Designing a nanobody against a gamma-butyrobetaine hydroxylase-like domain

A largely polar surface poses a chemical problem: its side chains are already well served by water, so a binder must replace the hydrogen bonds it displaces while covering what nonpolar area there is. Our site, a set of helices and neighbouring loops, mixes charged and polar groups with aromatic rings and a few aliphatic side chains. It belongs to a gamma-butyrobetaine hydroxylase-like N-terminal domain-containing protein from Pentapetalae. All structures and binding effects here are computed, and none is measured.

The target sequence: MSEFLRIHSPAVDAKVRSIAGEKVISGRRHVGIMSAEPVGNYGVRIVFDDLHNTGIYSWDYLYHLGSNKFSLMRNYIKTLNKYGLKRDPPRRK

The starting nanobody: QVQLQESGGGLVQAGGSLRLSCAASGRTDSIATEGWFRQAPGKEREFVAAVNLFTDSTYYADSVKGRFTISRDNAKNTVFLQMNSLKPEDTAVYYCAGRILMRISTDEPYYDYWGKGTQVTVSS

Here is the predicted structure of the unmutated complex.
Amino acid sequence: MSEFLRIHSPAVDAKVRSIAGEKVISGRRHVGIMSAEPVGNYGVRIVFDDLHNTGIYSWDYLYHLGSNKFSLMRNYIKTLNKYGLKRDPPRRK
Amino acid sequence: QVQLQESGGGLVQAGGSLRLSCAASGRTDSIATEGWFRQAPGKEREFVAAVNLFTDSTYYADSVKGRFTISRDNAKNTVFLQMNSLKPEDTAVYYCAGRILMRISTDEPYYDYWGKGTQVTVSS
């Protein structure tokens, strides 16, 4: 769950790089959620233990993620394989 | 299963305007980003504009900035491309495309759903 929300954060870690090309978030298999803060009636801001704290998940977006969870995760795994990336952090040795 | 249907193409004089529509049907809850690409004869398909359906953030190719506006009608699952100040170099087949991911991409292989295209011809 935490990984799934992290890899689909509506905020990008580097906005320009995300638009200029496909940025694939990897190495987040074990990421945790530190907090979830309401943003009025709009949705929630989720703070992850990898210091990503800028994602505001609207209720409509959370519904989209839930409704498409299998397809989104399958596409994510395919994309990781395409670029030779892993869900596990790169410093596992 | 997502179907995308373009409409609104046609012939117009340089300096004129056209409004393209892209109607989505089927599993429309699988679409998070919609965009427009175009392909002129003998050229590769190129990015025109896109909108994030959850944030309403937009992104435009430099060649169309200030002339084209992307917008949408949430109630009808329809995205529009308003094309103003049209030039002969805007002549192309315009394709509607959709993504399951909310992040906008300018690269056509990252789009999951495609329409059949609509011809836009701008005469000098």

Numbering runs sequentially along each chain rather than following an antibody scheme. Mutations are always in the binder, mostly in its three binding loops, CDR1, CDR2 and CDR3. The starting design is our first running best.

Round 1 puts asparagine in place of Asp29, serine in place of Phe54, valine in place of Ile100 and asparagine in place of Tyr110. Asp29 (CDR1) makes backbone hydrogen bonds to target His64 and Asn68, and Phe54 (CDR2) lies against target Asp60, Tyr61 and His64. In CDR3, Ile100 makes a backbone hydrogen bond to target His64 and covers Asn68 and Leu72, while Tyr110 rests on target Glu22 and bonds to Tyr83. With these mutations, the binder is predicted to grip the target far worse. No reliable complex emerges. Losing two rings may be costly, but we cannot divide the blame.

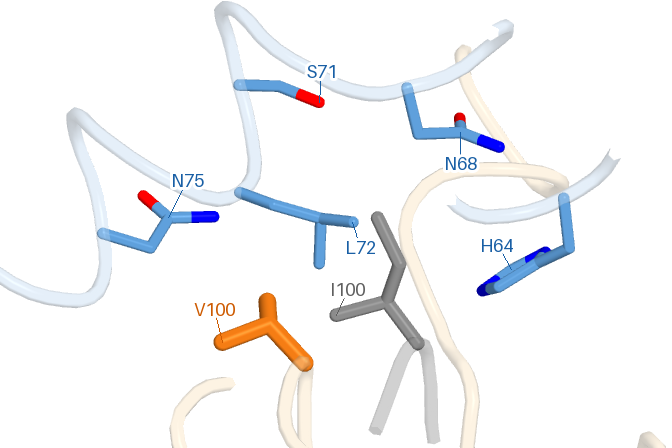
Valine in place of Ile100 near target His64, Asn68 and Leu72, with the old side chain gray, the new one orange and target residues blue. These views use one predicted model apiece and draw its polar contacts as dashes; the discussion ignores those that don't recur across predictions.

Round 2 tries glutamate in place of Ile100, the residue covering target Asn68 and Leu72. Against the target, this makes for a far worse predicted binder. Its placement is uncertain, but a carboxylate beside a leucine would probably shed water without gaining a partner.

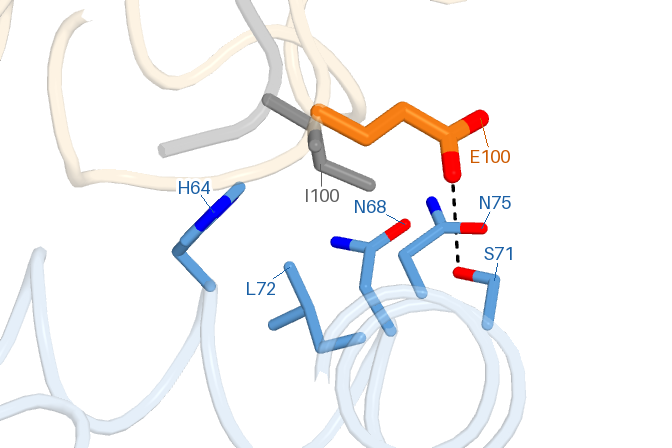
Glutamate in place of Ile100, with target His64, Asn68 and Leu72.

Round 3 combines glutamine in place of Ser30, glutamate in place of Phe54, phenylalanine in place of Arg103 and phenylalanine in place of Thr106. Ser30 grazes target His64 and Asn68, Arg103 grazes target Val12 and Lys23, Thr106 has no lasting contact, and Phe54 covers its aromatic patch. After these mutations, the binder shows a large predicted loss in affinity. The complex is poorly defined. One suspect is the new acid at 54, which could repel target Asp60.

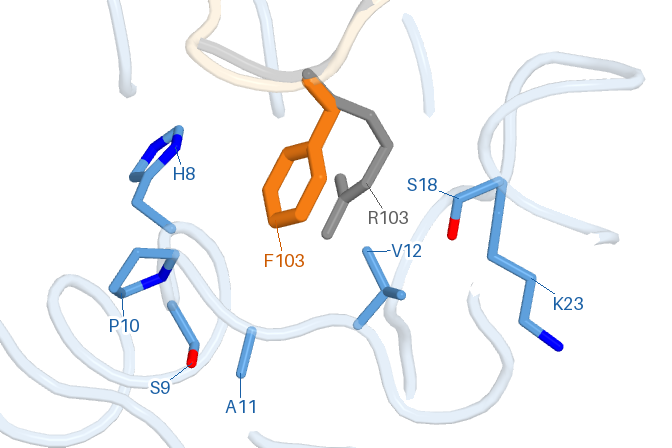
Phenylalanine in place of Arg103, laid onto the earlier design's pose, near target Ser9, Val12 and Lys23.

Round 4 brings glycine in place of Ser30, valine in place of Ile100, leucine in place of Met102 and glycine in place of Arg103. Met102 nestles against target Pro10 and Tyr61, Ile100 covers target Leu72, and the other two touch lightly. Once these mutations are made, the modelled interaction is severely undermined. No dependable arrangement results; shorter side chains and looser loops could both contribute.

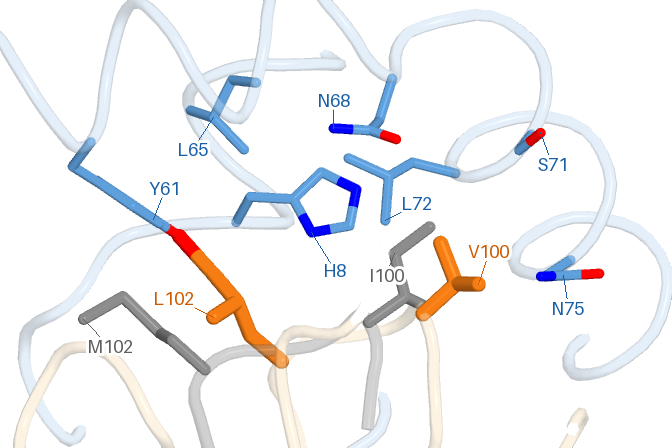
Valine in place of Ile100 and leucine in place of Met102, with target Tyr61, Asn68 and Leu72.

Round 5 has alanine in place of Arg27, methionine in place of Ile100, asparagine in place of Arg103 and glycine in place of Tyr110. Arg27 brushes target Ser67 and Asn68, and Arg103 is similarly peripheral, whereas Ile100 and Tyr110 make close contacts. With this set, the binder is expected to grip worse. It finds no clear position, so we cannot say which loss matters.

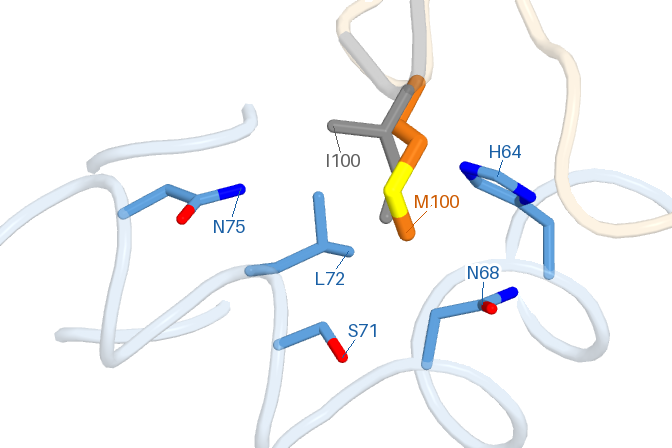
Methionine in place of Ile100, beside target Asn68, Ser71 and Leu72.

Round 6 pairs leucine in place of Ile100 with phenylalanine in place of Leu101. Ile100 lies on target Asn68 and Leu72, while Leu101 only just reaches target His8 and Leu72. The pair makes for an essentially unchanged predicted binder, and the running best stays. Phe101 now presses on target His8, and Leu100 keeps the His64 bond and Asn68 contact but leaves Leu72. Binder Arg103 gains hydrogen bonds to the backbone of target Ser9 and Ala11, and Asp112 gains one to target Asn75, while Asp29 loses its bond to Asn68. Gains and losses seem to cancel.

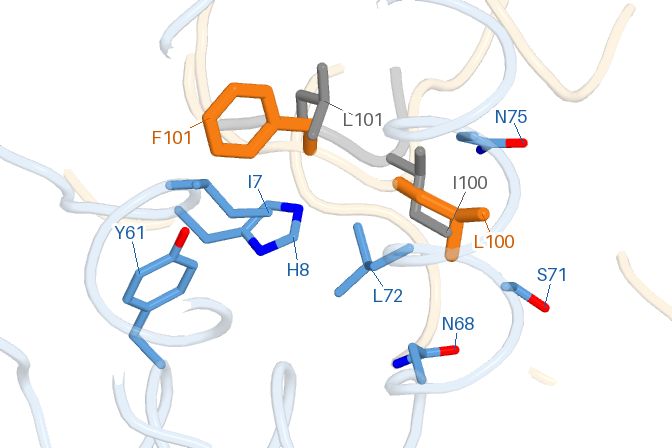
Leucine in place of Ile100 and phenylalanine in place of Leu101, with target His8, Asn68 and Leu72.

Round 7 takes phenylalanine in place of Leu101, which skims target His8 and Leu72, and glutamine in place of Tyr110, which contacts target Glu22 and Tyr83. After both, the binder shows a predicted loss in affinity. There is no trustworthy structure to tell us which mutation is responsible.

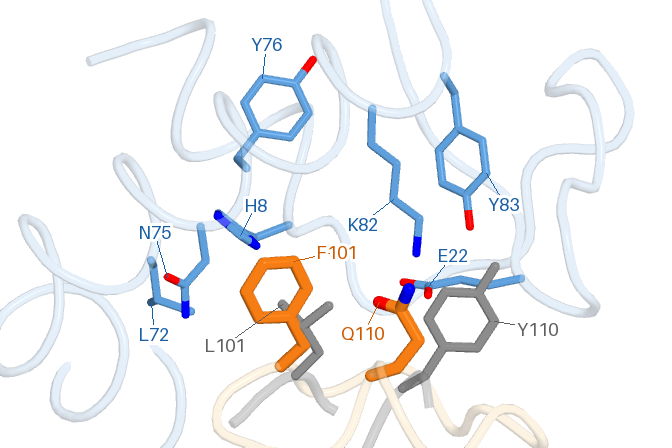
Glutamine in place of Tyr110 and phenylalanine in place of Leu101, with target His8, Glu22 and Tyr83.

Round 8 introduces phenylalanine in place of Asp29, glycine in place of Ala32, valine in place of Ile100 and glycine in place of Arg103. The first three all contact target His64, and Arg103 brushes target Val12 and Lys23. Once these are made, the computed interaction is greatly weakened. The binder's position is unresolved, perhaps because so much around that histidine changes together.

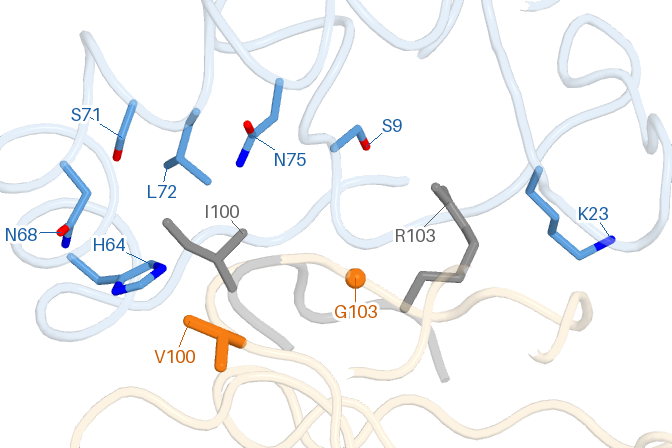
Valine in place of Ile100 and glycine in place of Arg103, with target Lys23, His64 and Leu72.

Round 9 isolates phenylalanine in place of Leu101, the light contact with target His8 and Leu72. With this mutation, the binder is predicted to grip worse. No settled complex appears, but compare round 6: the ring fares better beside Leu100 than beside Ile100. Isoleucine branches closer to the backbone, which may restrict how the loop accommodates a bulky neighbour.

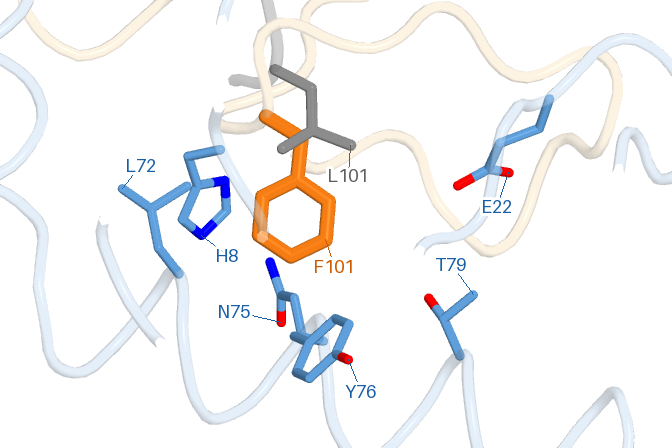
Phenylalanine in place of Leu101, near target His8, Glu22 and Leu72.

Round 10 uses leucine in place of Phe54, which covers target Asp60, Tyr61 and His64, and tyrosine in place of Leu101, at the edge of target His8. Together they make for a worse predicted binder. The geometry is uncertain; either losing the flat ring at 54 or adding one beside Ile100 could explain the result.

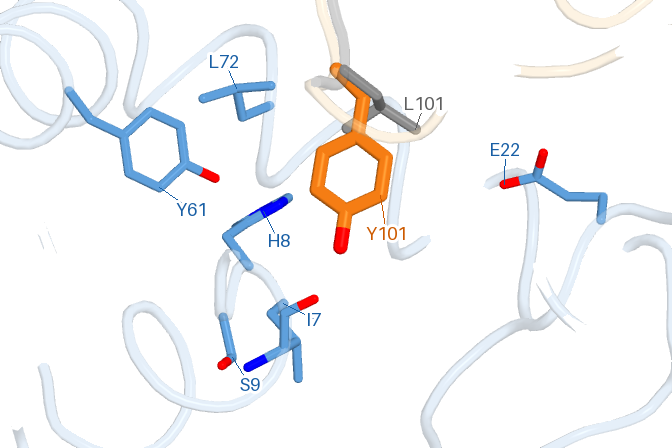
Tyrosine in place of Leu101, laid onto the earlier design's pose, with target Ile7, His8 and Leu72.

Round 11 puts leucine in place of Met102, which sits on target Pro10 and Tyr61, and glycine in place of Arg103, which skirts target Val12 and Lys23. After these mutations, predicted affinity falls below the running best. No convincing complex forms. Glycine might loosen the loop, but leucine's part remains unknown.

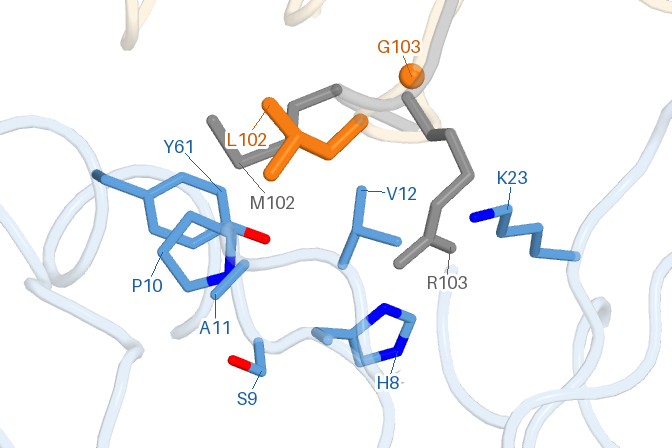
Leucine in place of Met102 and glycine in place of Arg103, with target Pro10, Val12 and Tyr61.

Round 12 combines alanine in place of Ser30, leucine in place of Ile100, phenylalanine in place of Leu101 and serine in place of Pro109. Ile100 covers target Asn68 and Leu72, Ser30 and Leu101 touch lightly, and Pro109 has no stable contact. Once these are made, the modelled interaction is strengthened, and all four enter the running best. Leu100 keeps the His64 bond and spans target Asn68, Ser71 and Leu72, while Phe101 rests on target His8. Ala30 remains peripheral, and Ser109 brushes target Lys82. Binder Arg103 bonds to the target Ser9 backbone and Asp112 to target Asn75, though Asp29 again releases Asn68. The difference from round 6 lies in Ala30, Ser109 or both; removing proline may let CDR3 settle more closely.

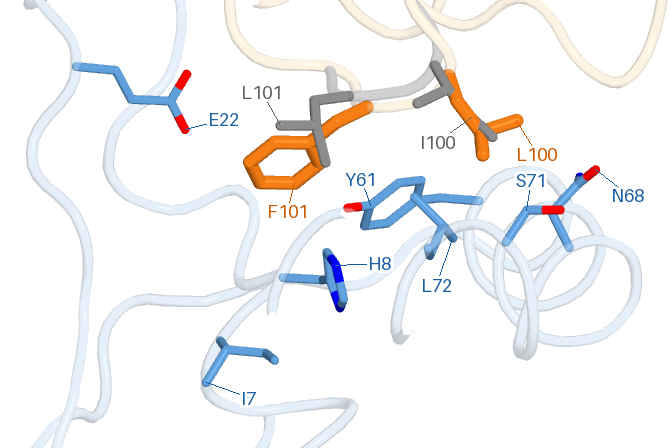
Leucine in place of Ile100 and phenylalanine in place of Leu101, with target His8, Ser71 and Leu72.

Round 13 tries isoleucine in place of Met102, over target Pro10 and Tyr61. With it, the binder is predicted to grip about the same, so methionine stays. Isoleucine covers the same two residues, suggesting that nonpolar bulk can serve here without sulfur. Binder Asp29 regains its bond to target Asn68 as Asp112 loses its bond to target Asn75.

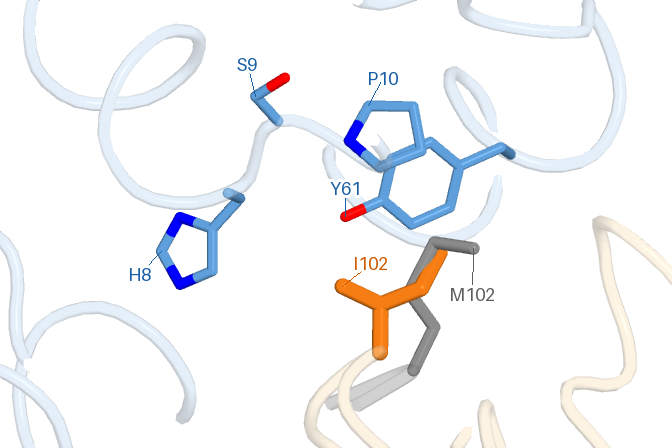
Isoleucine in place of Met102, with target Pro10 and Tyr61.

Round 14 makes two CDR2 mutations, serine in place of Asn52 and asparagine in place of Ser57. Neither original residue holds a contact with the target. The pair makes for a better predicted binder and is carried forward. The replacements also stay clear of the target, although binder Asp29 recovers its backbone bond to target Asn68. Contacts explain little here; an effect on loop shape is possible.

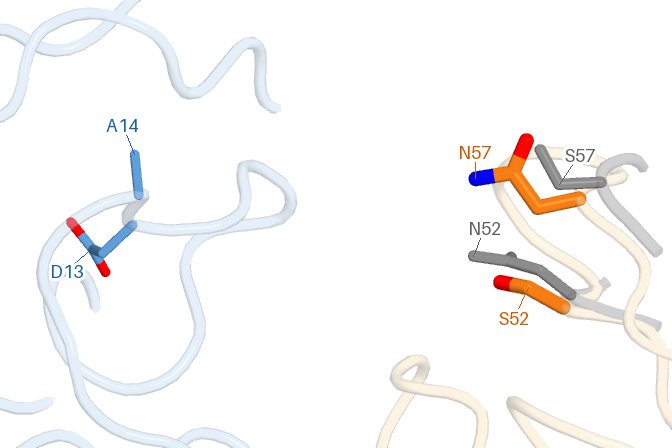
Asparagine in place of Ser57 and serine in place of Asn52, with target Asp13 and Ala14.

Round 15 tests asparagine in place of Leu100, which spans target Asn68, Ser71 and Leu72. After this mutation, the binder shows a predicted loss in affinity. Asparagine keeps the His64 bond and Leu72 contact and adds hydrogen bonds to target Ser71 and Asn75, but no longer covers Asn68. Notice that extra hydrogen bonds need not help: these probably fail to repay the cost of taking an amide out of water.

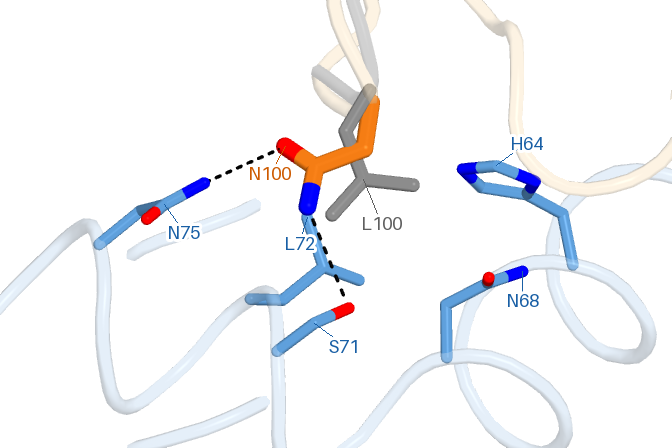
Asparagine in place of Leu100, with target Ser71, Leu72 and Asn75.

Round 16 puts phenylalanine in place of Leu100, on that same helical patch, and phenylalanine in place of Asp107, which grazes target Ala20. Once both are made, the predicted interaction is badly undermined. The binder has no well-defined seat. Crowding at 100 is plausible, as is a cost from losing the acid at 107.

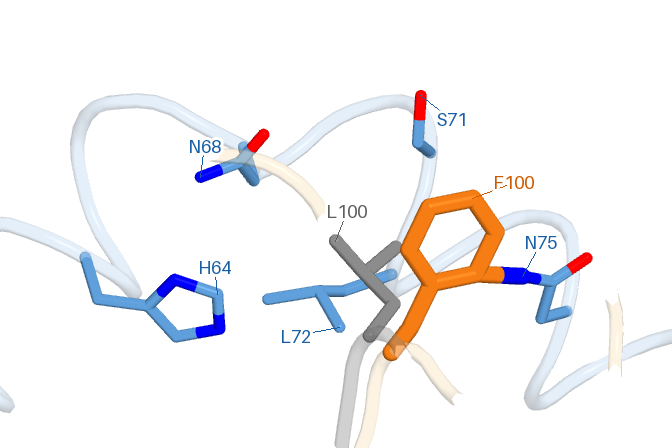
Phenylalanine in place of Leu100, with target Asn68, Ser71 and Leu72.

Round 17 isolates glutamine in place of Tyr110, the ring that rests on target Glu22 and bonds to Tyr83. With this mutation, the binder is predicted to grip far better, and it becomes the running best. Gln110 lies against target Thr79 and hydrogen-bonds to it. Binder Asp107 takes over the bond to target Tyr83, and Thr106 pairs backbone to backbone with target Ala20, while Asp29 loses its Asn68 bond. The slimmer side chain probably lets this stretch of CDR3 reseat. In round 7 the same mutation accompanied Phe101 beside Ile100, a combination that may have masked any benefit.

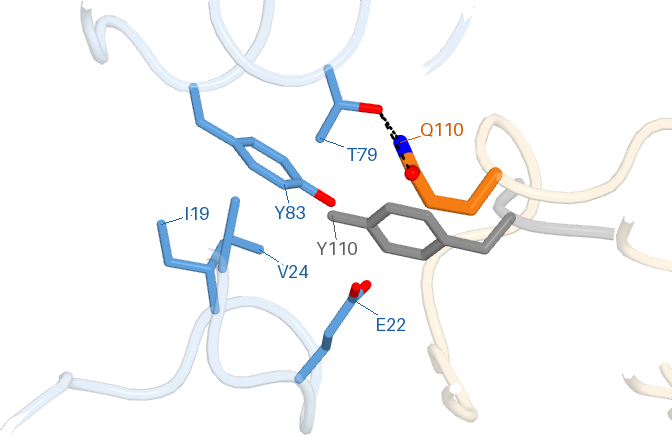
Glutamine in place of Tyr110, with target Glu22, Thr79 and Tyr83.

Round 18 tries glycine in place of Phe54, the ring over target Asp60, Tyr61 and His64. This makes for a far worse predicted binder. No credible complex remains. Since the mutation stands alone, we can infer that this position is an anchor, most likely through its ring, though added flexibility could also contribute.

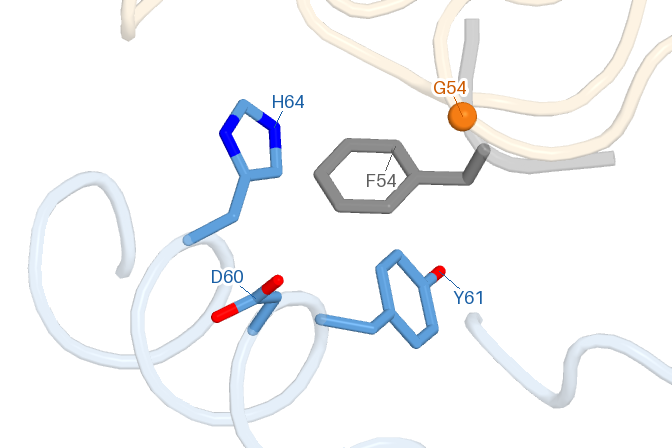
Glycine in place of Phe54, laid onto the earlier design's pose, with target Asp60, Tyr61 and His64.

Round 19 brings glycine in place of Ala30, tyrosine in place of Phe101, valine in place of Ile104 and glutamate in place of Asp107. Ala30 grazes target His64 and Asn68, Phe101 covers target His8, and Ile104 skims target Gly21 and Glu22. Asp107 now forms a salt bridge with target Lys82 besides its Tyr83 bond. After these mutations, the binder shows a large predicted loss in affinity. Gly30 and Val104 keep their light contacts, Tyr101 stays on His8 and bonds to the target Ile7 backbone, and binder Ser105 gains a bond to target Glu22. However, Glu107 loses both polar partners and merely brushes target Ala20, Leu100 leaves target Ser71 and Leu72, and Arg103 comes off Glu22. These losses probably outweigh the gains, though no single mutation can be blamed.

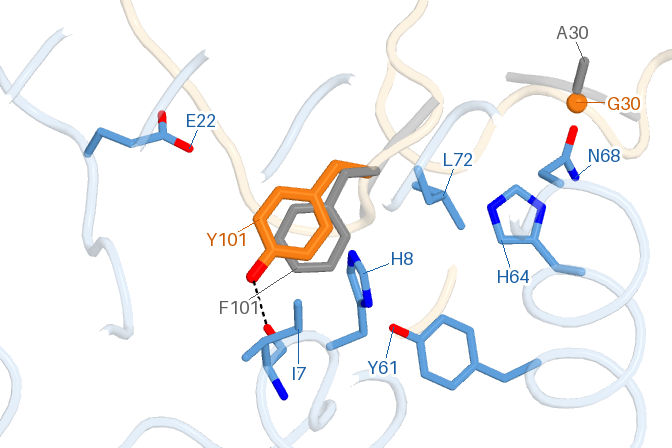
Tyrosine in place of Phe101 and glycine in place of Ala30, with target Ile7, His8, His64 and Asn68.

The best design overall is that of round 17, with a confidently modelled interface and far better predicted binding than the start. It carries Ala30, Ser52, Asn57, Leu100, Phe101, Ser109 and Gln110.

Its sequence: QVQLQESGGGLVQAGGSLRLSCAASGRTDAIATEGWFRQAPGKEREFVAAVSLFTDNTYYADSVKGRFTISRDNAKNTVFLQMNSLKPEDTAVYYCAGRLFMRISTDESQYDYWGKGTQVTVSS

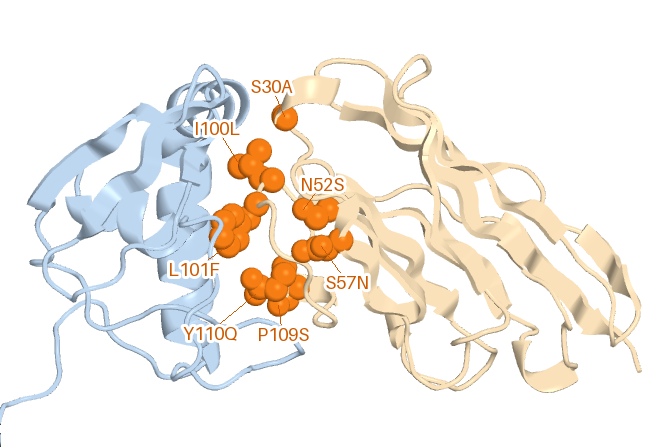
The final complex, with the target pale blue, the binder pale orange and side chains that differ from the start as orange spheres.

What does this target want? The predictions favor a nonpolar centre: phenylalanine at binder position 54 over target Tyr61 and His64, leucine at 100 across target Asn68, Ser71 and Leu72, and methionine or isoleucine at 102 over target Pro10 and Tyr61. Phenylalanine at 101 suits target His8 when Leu100 accompanies it.

Around that centre, they favor well-matched polar groups. The clearest case is glutamine at 110, facing target Thr79. The final model also has binder Asp107 and Ser109 engaging target Lys82, Asp112 reaching target Asn75, Arg99 paired with target Glu22, Arg27 bonded to target Asn68, and Arg103 and Thr106 holding target loop backbone, although none of these is tested alone.

The predictions argue against stripping the ring from 54, placing an acid or amide at 100, or adding a ring at 101 beside Ile100. Valine at 100, glycine at 103 and replacements for Asp107 appear only in poorer combinations, so they deserve caution rather than individual blame.